Designing an antibody Fv against a Gordonia cold shock domain

The site on this cold shock domain-containing protein from Gordonia poses a mixed chemical problem. An acidic loop lies alongside exposed aromatic rings and arginines, so a binder must cover nonpolar surface while leaving charged groups with partners or access to water.

Target sequence: MPSTVGTVRVWHSEDGWGVLDSEATPGGAWAHFSEVVGDGFRSLTPGQEVEFEYEERAVDEYPYRANNIRGR

Starting heavy and light chains: VH: QITLKESGPTLVKPTQTLTLTCTVSGFSVEFYDINWIRQPPGKALEWLGVIEFDGDKYYNAAFMSRLTITKDNSKNQVVLTMNNMDPVDTATYYCARSLMGGRTYALRYWGQGTLVTVSS VL: DIQMTQSPSSLSASVGDRVTITCKASQDISEFVAWYQQKPGKAPKLLIYDASTLKTGVPDRFSGSGYGTDFTFTISSLQPEDIATYFCQQGLEYPLTFGQGTKLEIK

All structures and changes in binding described here come from computation, not measurement. Numbering is sequential along each chain, and binder residues are marked heavy or light. Each trial is compared with the parent sequence, the best design up to that point.

1. Problem: Heavy M100 in CDR-H3 lies against target D15 and F33 and shares a backbone hydrogen bond with E14. What does heavy M100Q do? Solution: Predicted affinity is about the same, and the parent sequence stays. Glutamine keeps the backbone bond and rests on target G16 and F33, suggesting that methionine's particular chemistry is dispensable.

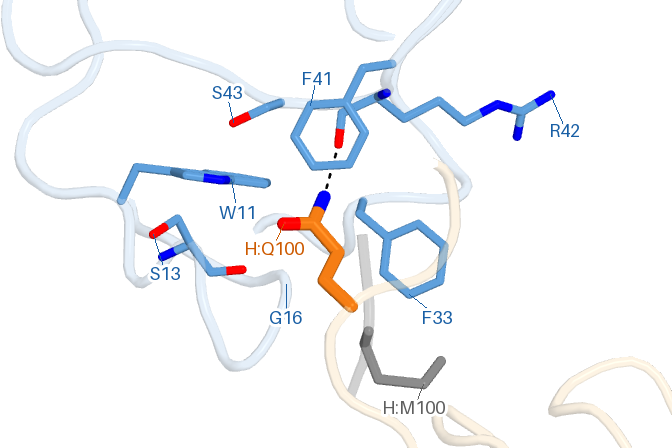
Heavy M100Q near target G16, F33 and F41, with the old side chain gray, the new one orange and target residues blue. Throughout, dashed lines are the polar contacts of just the one model drawn; the text follows the consensus of the predictions, so the two can differ.

2. Problem: Light Y49, a framework residue, packs against target E14 and hydrogen-bonds to it. How does light Y49H fare? Solution: Predicted binding hardly changes, and tyrosine is retained. Histidine only grazes target E14, so the lost contacts may matter little, perhaps because that glutamate has other partners.

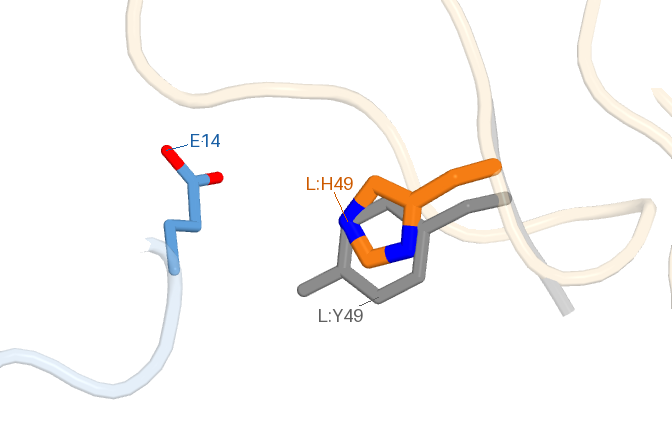
Light Y49H beside target E14.

3. Problem: Heavy F31 in CDR-H1 nestles against target W30, H32 and R65, with a backbone hydrogen bond to H32. What follows from heavy F31E? Solution: The mutation is expected to reduce affinity and is dropped. No reliable pose emerges, but a carboxylate probably cannot replace a ring on this largely aromatic surface, even with an arginine nearby.

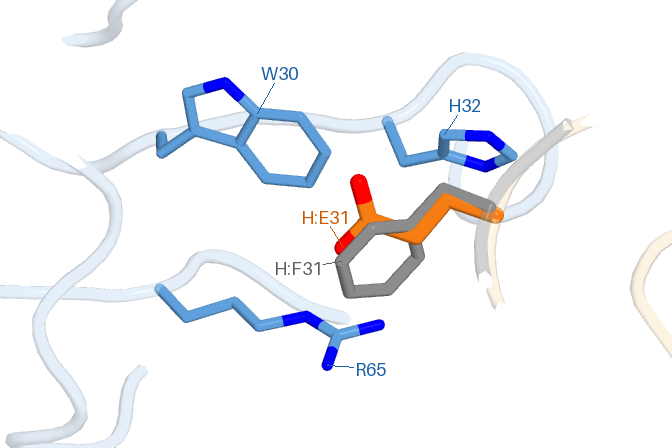
Heavy F31E laid onto the parent's pose, with target W30, H32 and R65.

4. Problem: Heavy R108 in CDR-H3 forms a salt bridge with target E14. What is the effect of heavy R108Y? Solution: Predicted affinity holds roughly steady, so arginine stays. Tyrosine packs against target E14 and hydrogen-bonds to it. Heavy G101 gains backbone bonds to target S13 and E14, while heavy Y109 loses its bond to target D15. These exchanges may balance out.

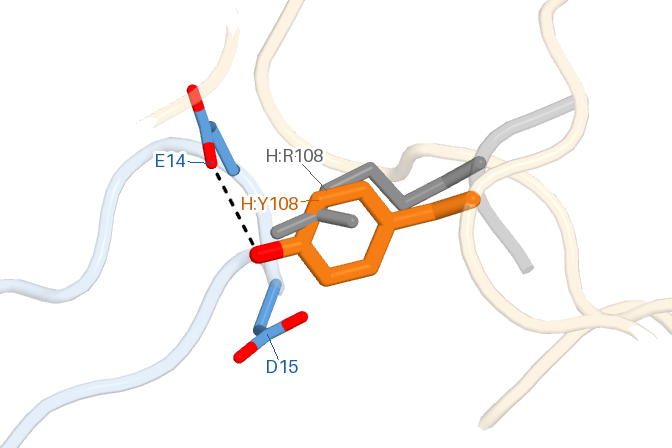
Heavy R108Y with target E14 and D15.

5. Problem: Heavy F31 covers target W30, H32 and R65, while light Y49 bonds to target E14. What happens with heavy F31Y/light Y49K? Solution: Predicted binding is weaker, and neither mutation is kept. The complex cannot be placed with confidence, and this trial alone does not separate the two effects.

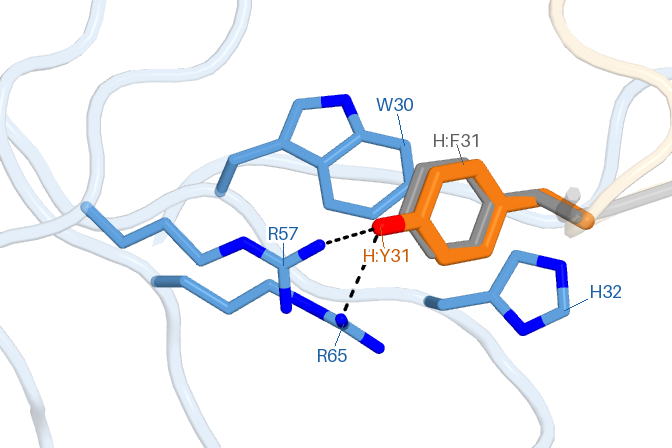
Heavy F31Y among target W30, H32, R57 and R65.

6. Problem: Heavy G101 in CDR-H3 brushes target F33, F41 and R42. How does the design respond to heavy G101F? Solution: The modelled interface deteriorates, and glycine remains. The new pose is uncertain. A large ring may not fit here, or the loop may need a backbone shape that glycine adopts more easily.

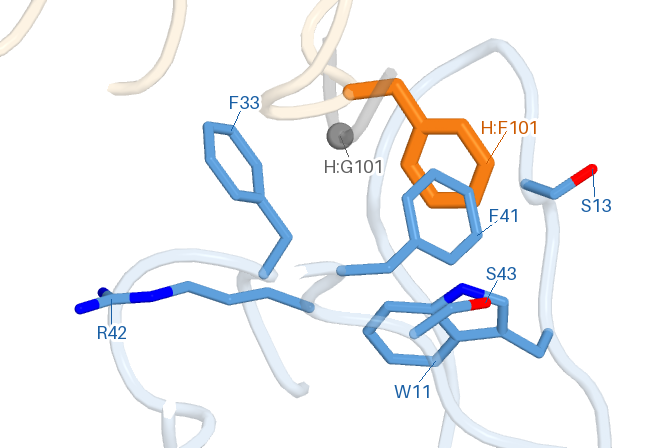
Heavy G101F near target F33, F41 and R42.

7. Problem: Heavy S28 in CDR-H1 makes no consistent contact with the target. What comes of heavy S28Y? Solution: The mutation is expected to enhance affinity and enters the parent sequence. Tyrosine just reaches target D60. Its length may extend the edge of the interface, although so faint a contact is only a partial explanation.

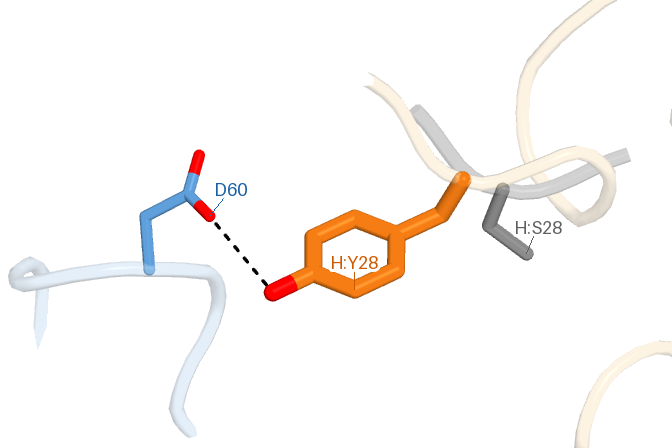
Heavy S28Y beside target D60.

8. Problem: Heavy F53 in CDR-H2 rests against target H32 and S34. What does heavy F53N do? Solution: Predicted affinity is lower, so phenylalanine stays. There is no dependable pose to inspect, but a small polar amide probably covers this surface less well than a ring.

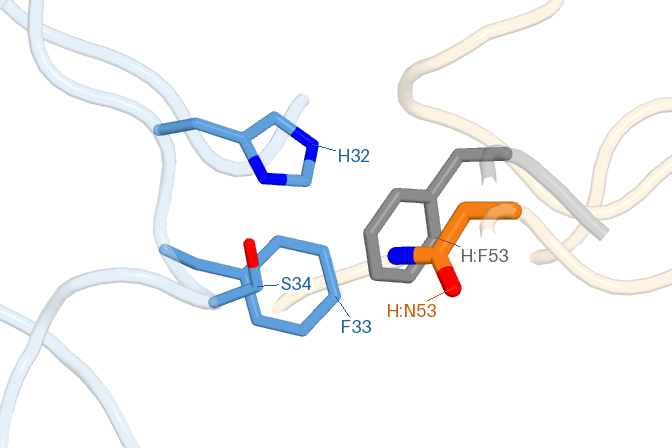
Heavy F53N with target H32, F33 and S34.

9. Problem: Heavy Y32 in CDR-H1 packs against target D15 and hydrogen-bonds to its backbone. How does heavy Y32H fare? Solution: Predicted binding is stronger, and histidine is carried forward. It touches target D15 and W17 only lightly, while heavy Y28 now settles against target D60. Removing the tyrosine hydroxyl may let the loop sit better, outweighing the lost bond.

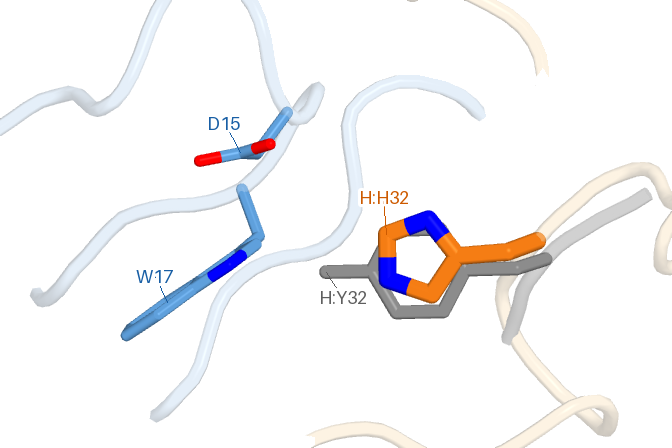
Heavy Y32H near target D15 and W17.

10. Problem: Heavy R97 in CDR-H3 forms a salt bridge with target D15. What follows from heavy R97K? Solution: Lysine is expected to reduce affinity and is not adopted. The salt bridge survives, so charge alone does not explain the result. Arginine's flat guanidinium group may meet the carboxylate with better geometry.

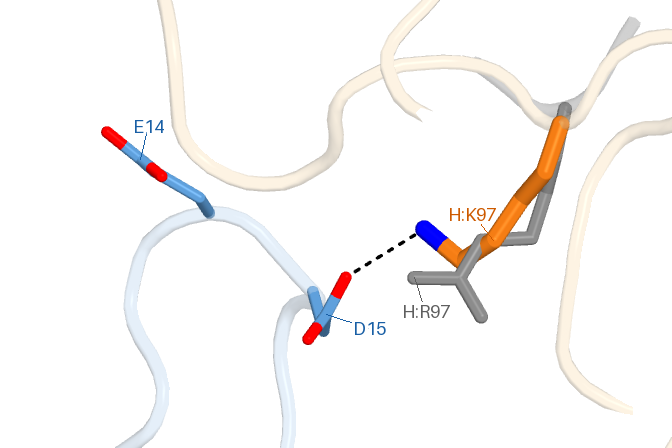
Heavy R97K with target E14 and D15.

11. Problem: Heavy F31 still lies against target W30, H32 and R65. What happens with heavy F31Y alone? Solution: Predicted affinity is lower, and the parent sequence stands. Tyrosine keeps the contacts and adds a hydrogen bond to target R65, which perhaps fails to repay the cost of taking the hydroxyl out of water. This mutation may therefore have contributed to the decline in trial 5.

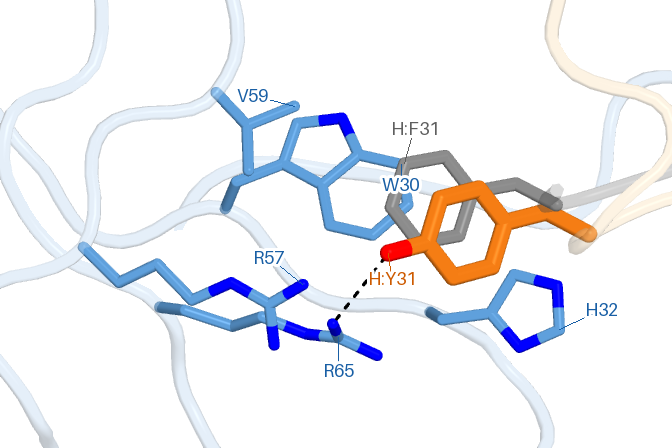
Heavy F31Y among target W30, H32, V59 and R65.

12. Problem: Heavy E30 in CDR-H1 makes a salt bridge with target R57. What is the effect of heavy E30W? Solution: The modelled interface deteriorates sharply, and glutamate is retained. The variant has no trustworthy pose. Loss of the charge pair, the bulk of the indole, or both could be responsible.

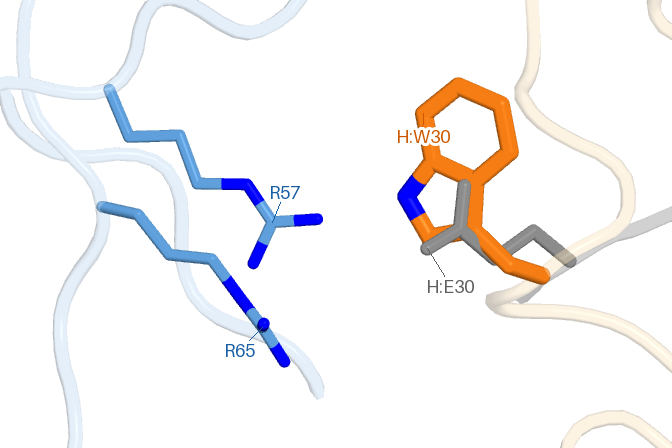
Heavy E30W near target R57 and R65.

13. Problem: Heavy G102 in CDR-H3 makes glancing contact with target F41. What comes of heavy G102L? Solution: Predicted binding is much stronger, and leucine joins the parent sequence. It only skims target S13, E14 and F41, while hydrogen bonds from heavy G101 to target S13 and from light T56 to target E14 disappear. These contacts do not explain the gain, though leucine might restrict the loop's motion or shield nonpolar surface.

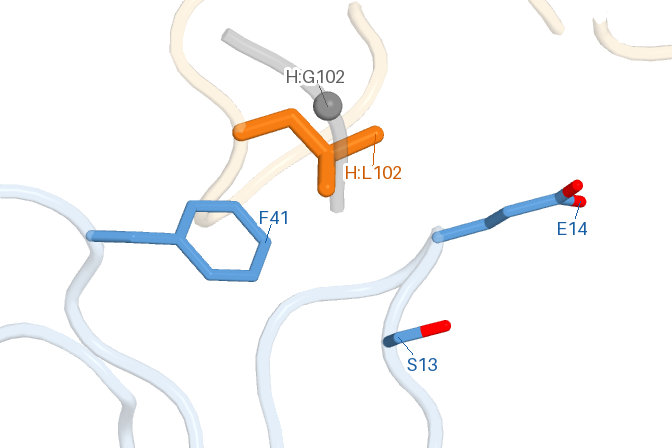
Heavy G102L with target S13, E14 and F41.

14. Problem: Heavy L102 skims target S13, E14 and F41, and heavy Y109, also in CDR-H3, now just grazes target D15. How does heavy L102V/Y109H fare? Solution: Predicted affinity is far lower, and both mutations are discarded. Valine brushes only target S13 and F41, histidine still grazes D15, and light T56 regains its bonds to target E14. The shorter, beta-branched valine may undo leucine's benefit, but either mutation could be the cause.

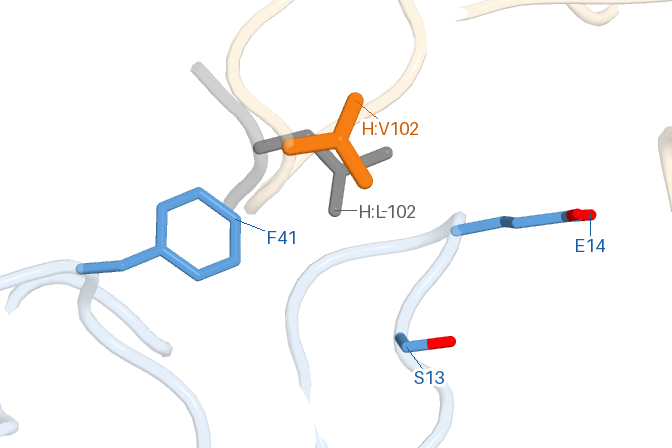
Heavy L102V with target S13, E14 and F41.

15. Problem: Heavy F53 now spans target H32, F33 and S34. What does heavy F53V do? Solution: The mutation is expected to reduce affinity greatly, so phenylalanine remains. The pose is unresolved, but together with trial 8 the outcome suggests that this position needs the ring's reach and flat face, beyond simple hydrophobicity.

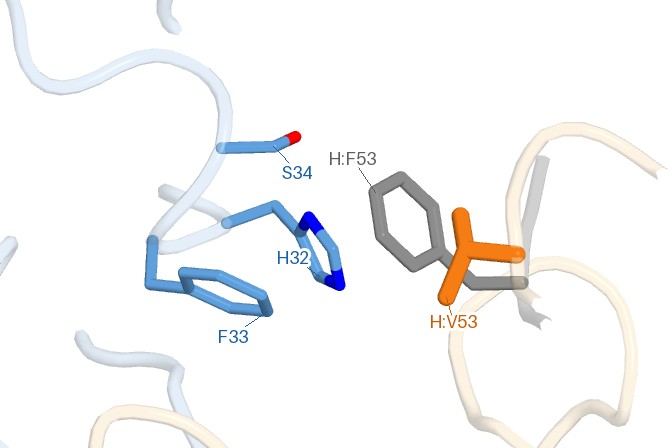
Heavy F53V laid onto the parent's pose, with target H32, F33 and S34.

16. Problem: Heavy H32 has faint contact with target D15, as does light K55 in CDR-L2 with target E14. What happens with heavy H32F/light K55A? Solution: The modelled interface improves, and both mutations are kept. Phenylalanine packs against target D15 and W17, alanine still grazes E14, and light T56 recovers its bonds to that glutamate. Heavy Y28 loses its packing against target D60, and heavy R108 loses a salt bridge to target D15. A ring without a hydroxyl plausibly suits heavy position 32, but neither mutation can be credited alone.

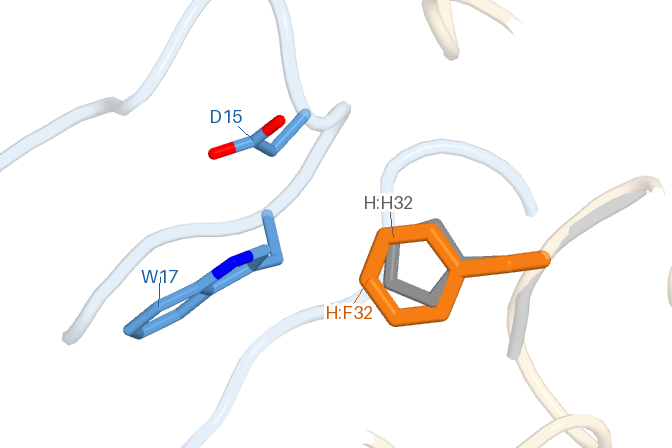
Heavy H32F near target D15 and W17.

The best design overall carries heavy S28Y/Y32F/G102L and light K55A. Its predicted binding is far stronger than that of the start, and its interface is modelled with confidence.

Final sequences: VH: QITLKESGPTLVKPTQTLTLTCTVSGFYVEFFDINWIRQPPGKALEWLGVIEFDGDKYYNAAFMSRLTITKDNSKNQVVLTMNNMDPVDTATYYCARSLMGLRTYALRYWGQGTLVTVSS VL: DIQMTQSPSSLSASVGDRVTITCKASQDISEFVAWYQQKPGKAPKLLIYDASTLATGVPDRFSGSGYGTDFTFTISSLQPEDIATYFCQQGLEYPLTFGQGTKLEIK

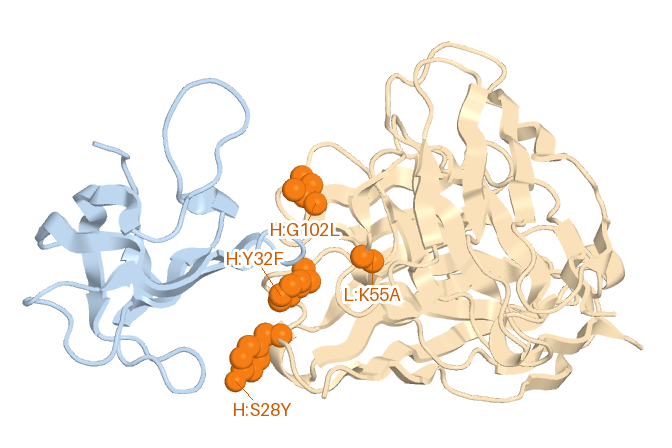
The whole final complex, with the target pale blue, the binder pale orange and side chains that differ from the start as orange spheres.

On the target's aromatic surface, the predictions favor phenylalanine at heavy 31, against target W30, H32 and R65, and at heavy 53, against target H32, F33 and S34. At the acidic loop, they favor arginine at heavy 97 to pair with target D15. Target E14 is held by heavy L99 and R108, the backbone of heavy M100, and light Y49 and T56. This group has some latitude, tolerating glutamine at heavy 100, tyrosine at heavy 108 or histidine at light 49.

The predictions also favor leucine at heavy 102 and tyrosine at heavy 28, which hydrogen-bonds to target D60 in the final model. Heavy 32 does better with a ring lacking a hydroxyl, either histidine or phenylalanine, the latter tested only alongside light A55. The changes to avoid, on the computed evidence, are a carboxylate or hydroxyl at heavy 31, a small side chain at heavy 53, lysine at heavy 97, the heavy L102V/Y109H pair, and a bulky ring in place of heavy E30 or G101.